User: What chemical problem does this site pose for a binder?

Expert: The target, a VOC family protein from Micropruina sp., presents a loop-rich surface where aromatic rings and prolines lie among charged side chains. A binder has to cover the nonpolar parts without stranding polar groups that would otherwise pair with water. Every structure and binding outcome here is a computer prediction, with nothing measured.

User: Here is the target: MQLHHVQVIMPTGGDDGARAFWRDAVGLTEVTPPPELAGRPVRWFRAFDSSGAITLEVHVLADEQFVPARMAHPAILVDSVATLETLGERIASAGFELSWAQRTSFAGYQRFHCWDAFGNRVEVMTPTQ

And the starting nanobody, numbered sequentially: QVQLVESGGGLVQAGGSLRLSCAASGFTISSAYAWWYRQAPGKEREWVAAIQSSNSPSWYADSVKGRFTISRDNAKNTVYLQMNSLKPEDTAVYYCNVMERGEDDSYDRYWGQGTQVTVSA

Co-folded model of the target and the binder:
Amino acid sequence: MQLHHVQVIMPTGGDDGARAFWRDAVGLTEVTPPPELAGRPVRWFRAFDSSGAITLEVHVLADEQFVPARMAHPAILVDSVATLETLGERIASAGFELSWAQRTSFAGYQRFHCWDAFGNRVEVMTPTQ
Amino acid sequence: QVQLVESGGGLVQAGGSLRLSCAASGFTISSAYAWWYRQAPGKEREWVAAIQSSNSPSWYADSVKGRFTISRDNAKNTVYLQMNSLKPEDTAVYYCNVMERGEDDSYDRYWGQGTQVTVSA
């Protein structure tokens, strides 16, 4: 079994903040949802490998009652420590909260945690040898 | 004891300005996320503005963009909402919400009791 996508919540009208984080800082591509879902207040973001296959899909859904979860978060794998560091630098330089405090506390991995415009927690990690 | 206390609400004429304050005690806001929400009688709570742990970036609901400014003063442990060009539609109880990062990257979330803003025509 594989994860198809993760859904993250934003406040109504938060589209620019979602794009600033997922598209501009994380580097995902914004895509149009399927026509049968076009009426929903949701933004779709994808990552692709070099063959054009989808490797990550994030749905950011607007909710009028949005309050970020205290601890619940997705964890995203990247290919190398170099990629992890480059991505961490880009997210932090964009002004988003980012922490290396737990960089090595998960044996076999390096990681950082970051938070989007609305306080949603995101983990980014890579295996190490 | 952790507290958030909003102040600066009141009655103002349309076109006027108010500055709301959200003073934190029992924790520091230097690494905290802050939001303003509002709730008019008989309506759902509405998000108004968000600010990161720095004064940039910040985001606003479409209904207040260009009129309201969220900011913080870490030395005073306080978050502000500057409200300009006020309209009767802005009448609501305004709530401050703060999320503080802990040492283990866990977050604690705090709400204030609210401050009433009333905008007369």

Each variant mutates the parent, meaning the best design so far. What does Y33D+D104N+D105E+R109S do?

Expert: It is predicted to be damaging. In the parent, Y33 in CDR1 hydrogen-bonds to the backbone of target E97 and W115, while in CDR3, D105 bonds to target S99 and R109 rests on target V67 and P68. The variant has no reliable pose, so I cannot single out a cause.

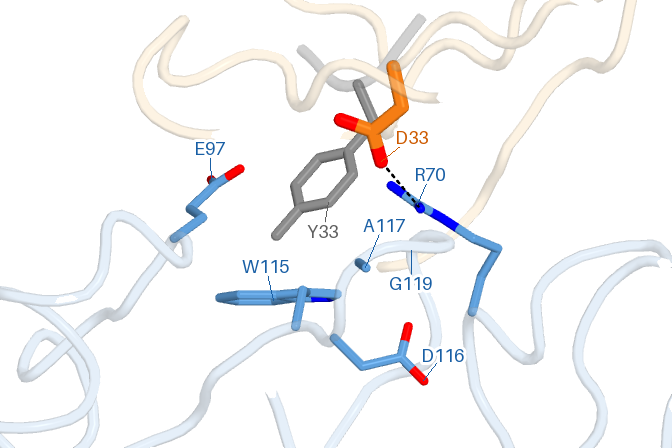
Y33D near target E97, W115 and G119, with the old side chain gray, the new one orange and target residues blue. In every panel, a dashed line is a polar contact in that particular model; some don't hold up in repeat predictions, and the text doesn't count them.

User: What about Y107L in CDR3?

Expert: Predicted affinity is higher. Tyrosine lies against target W115. Leucine keeps that contact, reaches target G119 and forms a backbone-to-backbone hydrogen bond with target R70. The smaller side chain may let the loop settle closer. This becomes the parent.

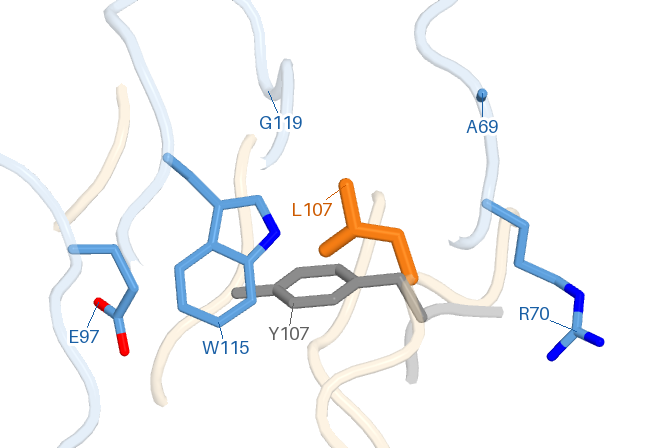
Y107L with target R70, W115 and G119.

User: And A50G+R101K+S106N+L107Q?

Expert: This variant underperforms in silico and has no dependable pose. It alters three CDR3 contacts at once: R101's salt bridge to target E97, S106's hydrogen bond to target R70 and L107's nonpolar packing. A50 in CDR2 only grazes the target, but any of the four could contribute.

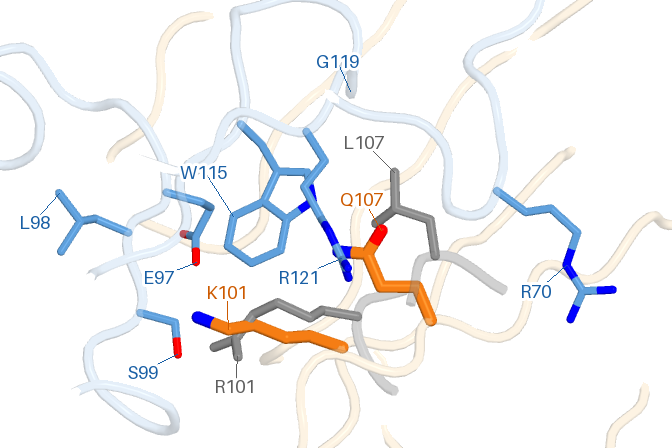
L107Q and R101K with target R70, E97 and W115.

User: How does S31R+Q52N+P57T+R101I fare?

Expert: It is predicted to strengthen binding. In CDR2, Q52 bonds to the backbone of target D116, whereas the shorter N52 bonds to that of target G95. T57, with a hydrogen-bond donor that proline lacks, engages the backbone of target A94. I101 gives up the salt bridge but lies against target E97 and W115, and R31 in CDR1 finds no stable partner. All four carry forward, with the credit unassigned.

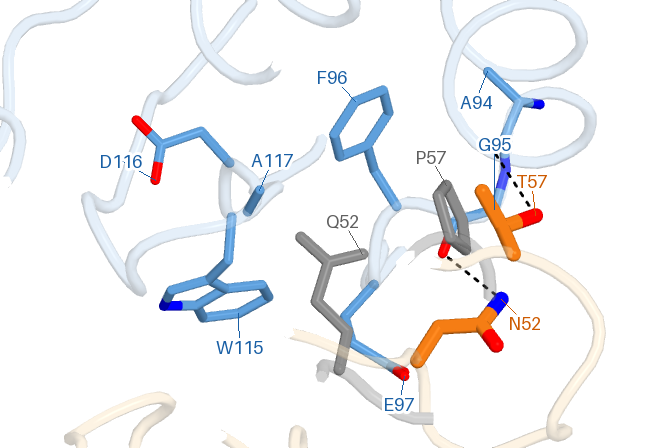
Q52N and P57T with target A94, G95, F96 and D116.

User: What happens with L107T+R109N?

Expert: Predicted affinity is much higher. Threonine keeps leucine's backbone bond to target R70, adds a hydrogen bond to the backbone of target A69 and touches target W115. N109 retains arginine's contact with target P68 but leaves V67. Compact polar side chains may suit this exposed backbone, though neither mutation is isolated. The pair joins the parent.

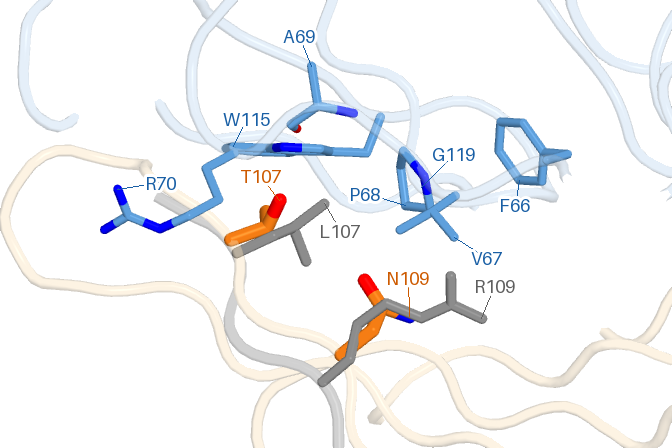
L107T and R109N with target P68, A69, R70 and W115.

User: And A32I+I101L+D104E+N109W?

Expert: The predicted effect is negative. I32 gains packing on target E97 and W115, L101 stays on W115, and W109 extends from target P68 to F118. However, E104 loses a backbone bond to target Q102, and framework R45 loses its bonds to the backbone of target E64 and F66. The added bulk may shift the nanobody's seating.

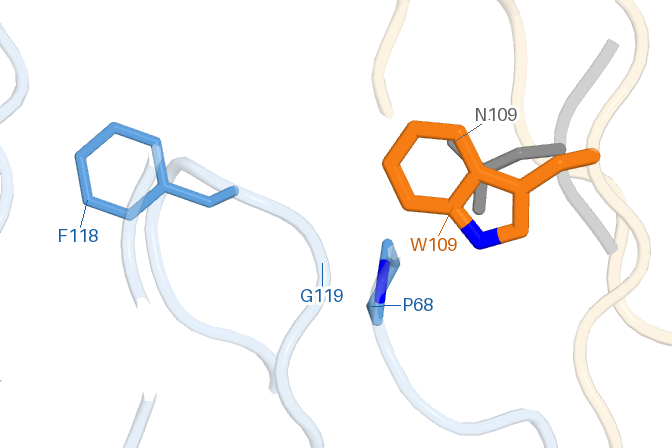
N109W with target P68, F118 and G119.

User: What does W59V+D105Y do?

Expert: It is predicted to weaken binding sharply. W59 in CDR2 spreads over target G95, F96 and A117, while valine hardly reaches the surface. Y105 keeps aspartate's bond to target S99 and packs more widely, but loses the backbone bond to target R121. Removing the broad tryptophan ring is a plausible cause, though the paired mutation leaves that open.

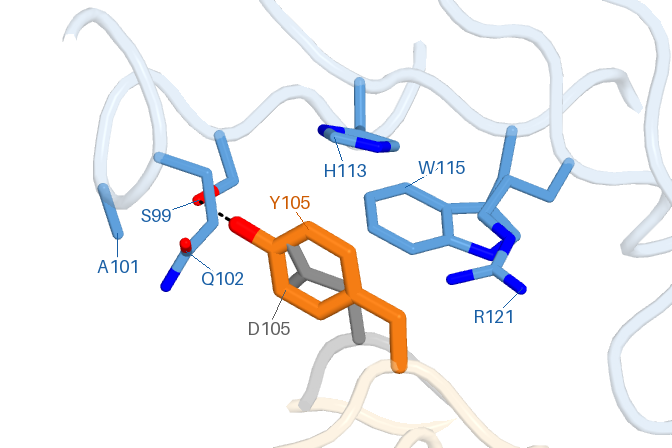
D105Y with target S99, H113, W115 and R121.

User: How about I101V+N109S?

Expert: Predicted affinity is lower. Valine still touches target W115, but serine loses asparagine's contact with target P68, and binder T107 lets go of target A69. Trimming both side chains may leave CDR3 less well supported.

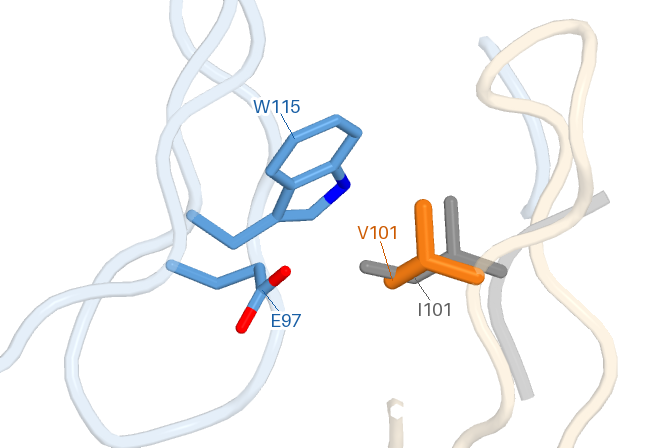
I101V with target E97 and W115.

User: And S54K in CDR2?

Expert: It underperforms the parent in silico. Neither serine nor lysine contacts the target consistently, so local contacts do not explain this. Farther away, binder T107 loses its bonds to target A69 and R70, suggesting an indirect effect.

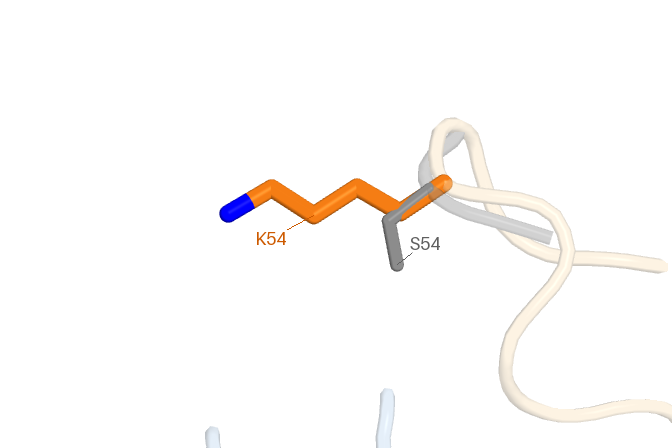
S54K, with no target residue close enough to be drawn.

User: What about D108A in CDR3?

Expert: This is predicted to be damaging. Aspartate forms a salt bridge with target R70, while alanine has no lasting contact. Losing that charge pair is the likely reason, although some packing elsewhere also disappears.

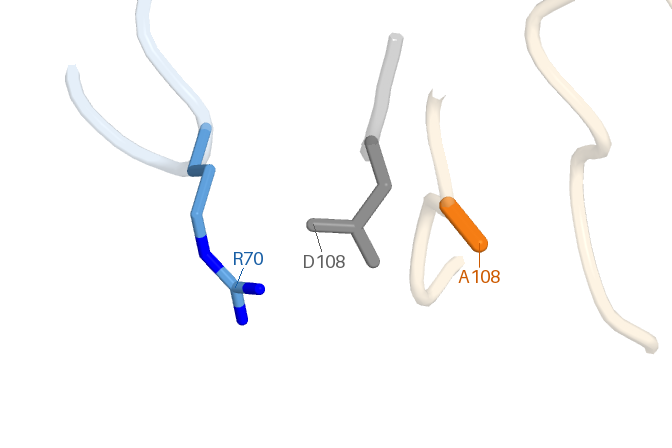
D108A with target R70.

User: What does S56G in CDR2 do?

Expert: It is predicted to be advantageous. Neither residue holds a contact with the target, but binder R31 now forms a salt bridge with target E97, and binder N52 and S54 hydrogen-bond to the same carboxylate. Glycine permits backbone angles that other residues resist, which may let the loop turn toward E97. This is the new parent.

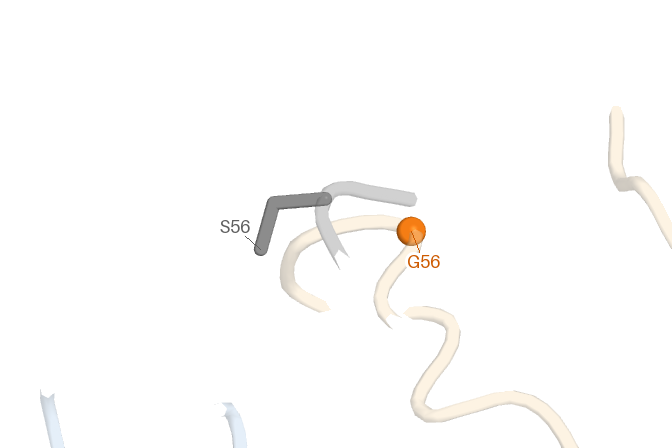
S56G, with no target residue near enough to be shown.

User: And R31N+N52L+N55T+M99E?

Expert: Predicted affinity drops. N31 loses the salt bridge to target E97, and L52 touches that residue but cannot replace asparagine's hydrogen bonds. T55 loses its bond to the backbone of target G95. In CDR3, E99 moves to target P68, whereas methionine covers W115 and G119. Several useful contacts appear to go together, so the blame cannot be divided.

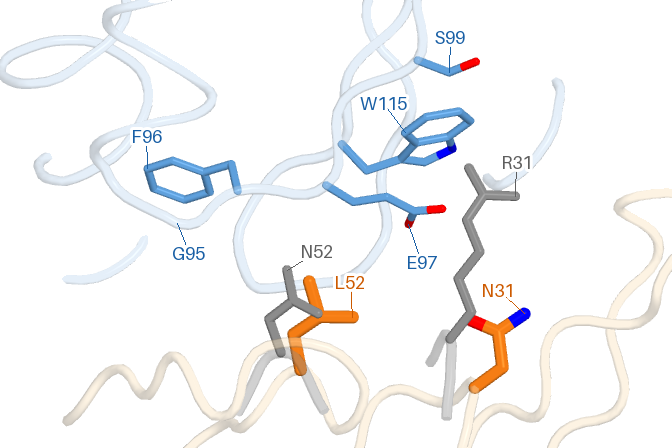
N52L and R31N with target G95, F96 and E97.

User: How does S54K+T57Y fare?

Expert: The predicted effect is strongly negative. K54 loses the bond that serine now makes to target E97. Y57 extends threonine's packing from target G95 to A94, but binder R31 and N52 lose their polar links to E97. Larger side chains may disturb this tight turn, and S54K alone also underperforms on an earlier parent.

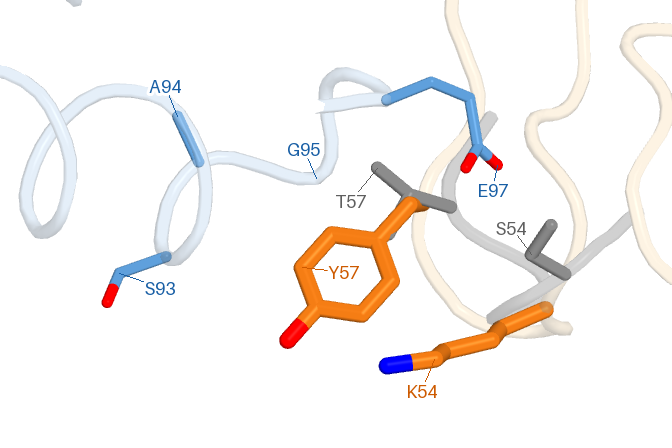
T57Y and S54K with target A94, G95 and E97.

User: What about Y33Q?

Expert: Predicted affinity is far lower. Tyrosine hydrogen-bonds to the backbone of target E97, W115 and D116, and packs against those residues and A117. Glutamine retains only the D116 bond and the E97 packing. A flexible amide seems a poor substitute for a hydroxyl held on a rigid ring.

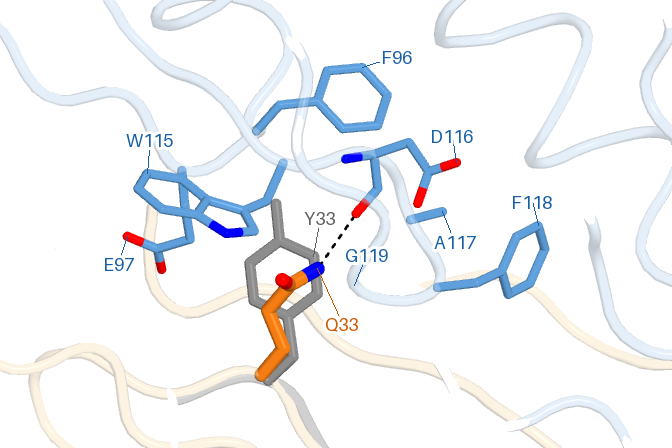
Y33Q with target E97, W115, D116 and A117.

User: And Y33S?

Expert: It is predicted to weaken binding greatly. Serine has a hydroxyl but keeps none of tyrosine's contacts, presumably because it is too short. Binder N52 and S54 also release target E97.

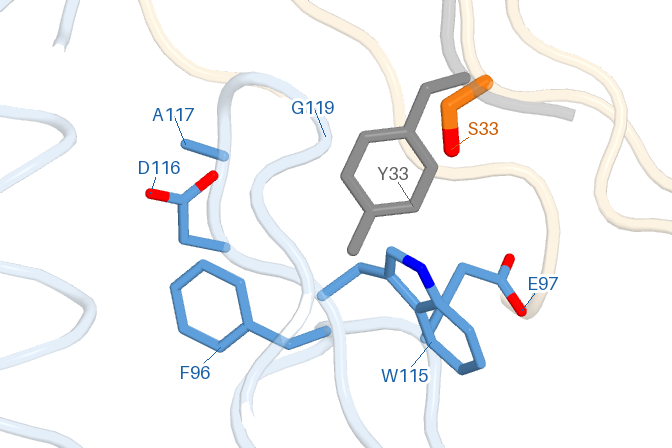
Y33S with target E97, W115, D116 and A117.

User: What does Y33D do alone?

Expert: It underperforms badly in silico, with no trustworthy pose to inspect. Aspartate removes the ring and hydroxyl and would put a negative charge near target E97 and backbone carbonyls. With glutamine and serine also faring poorly, the site appears to need both tyrosine's reach and its packing. This mutation may also account for the first variant's result.

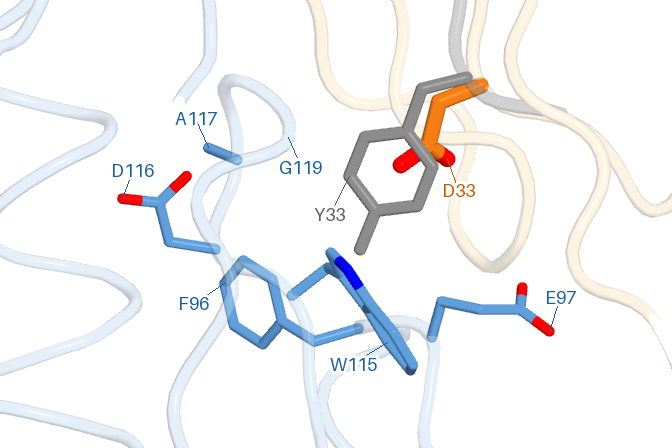
Y33D with target E97, W115, D116 and G119.

User: Which design is best overall?

Expert: The one carrying S31R+Q52N+S56G+P57T+R101I+Y107T+R109N, which has a confidently modelled interface and much higher predicted affinity than the start.

Its sequence is: QVQLVESGGGLVQAGGSLRLSCAASGFTISRAYAWWYRQAPGKEREWVAAINSSNGTSWYADSVKGRFTISRDNAKNTVYLQMNSLKPEDTAVYYCNVMEIGEDDSTDNYWGQGTQVTVSA

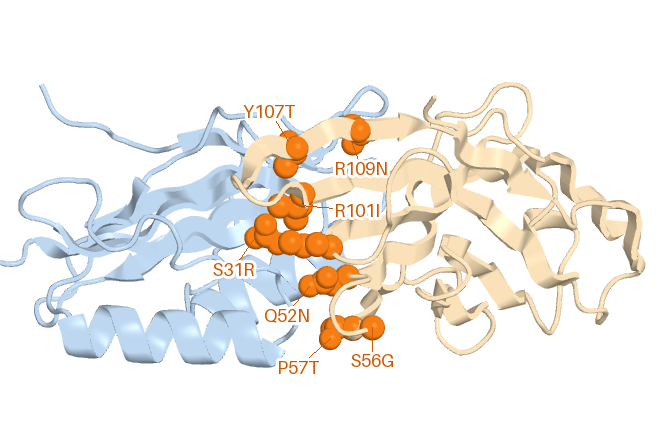
The final complex, with the target pale blue, the binder pale orange and side chains that differ from the start as orange spheres.

User: So what does this target want from a binder?

Expert: The predictions most clearly favor tyrosine at binder position 33, packing on the target while bonding to its backbone around E97 and W115. Single mutations also support aspartate at 108, opposite target R70, and glycine at 56, which seems to help binder R31, N52 and S54 gather around target E97.

With less certainty, since these positions change only in combination, the predictions favor nonpolar cover from binder W59 over target F96 and A117, and from binder M99 and I101 over target W115. They also favor compact polar residues at 107 and 109. The framework contributes too, with W47 on target P11 and F118 and K65 paired with target D16, though neither is varied.

They argue against replacing the ring at 33 with a smaller polar or acidic group, removing the charge at 108, or putting lysine at 54. Extra bulk at 32, 57 or 109 also deserves caution, since those variants gain local packing yet have lower predicted affinity.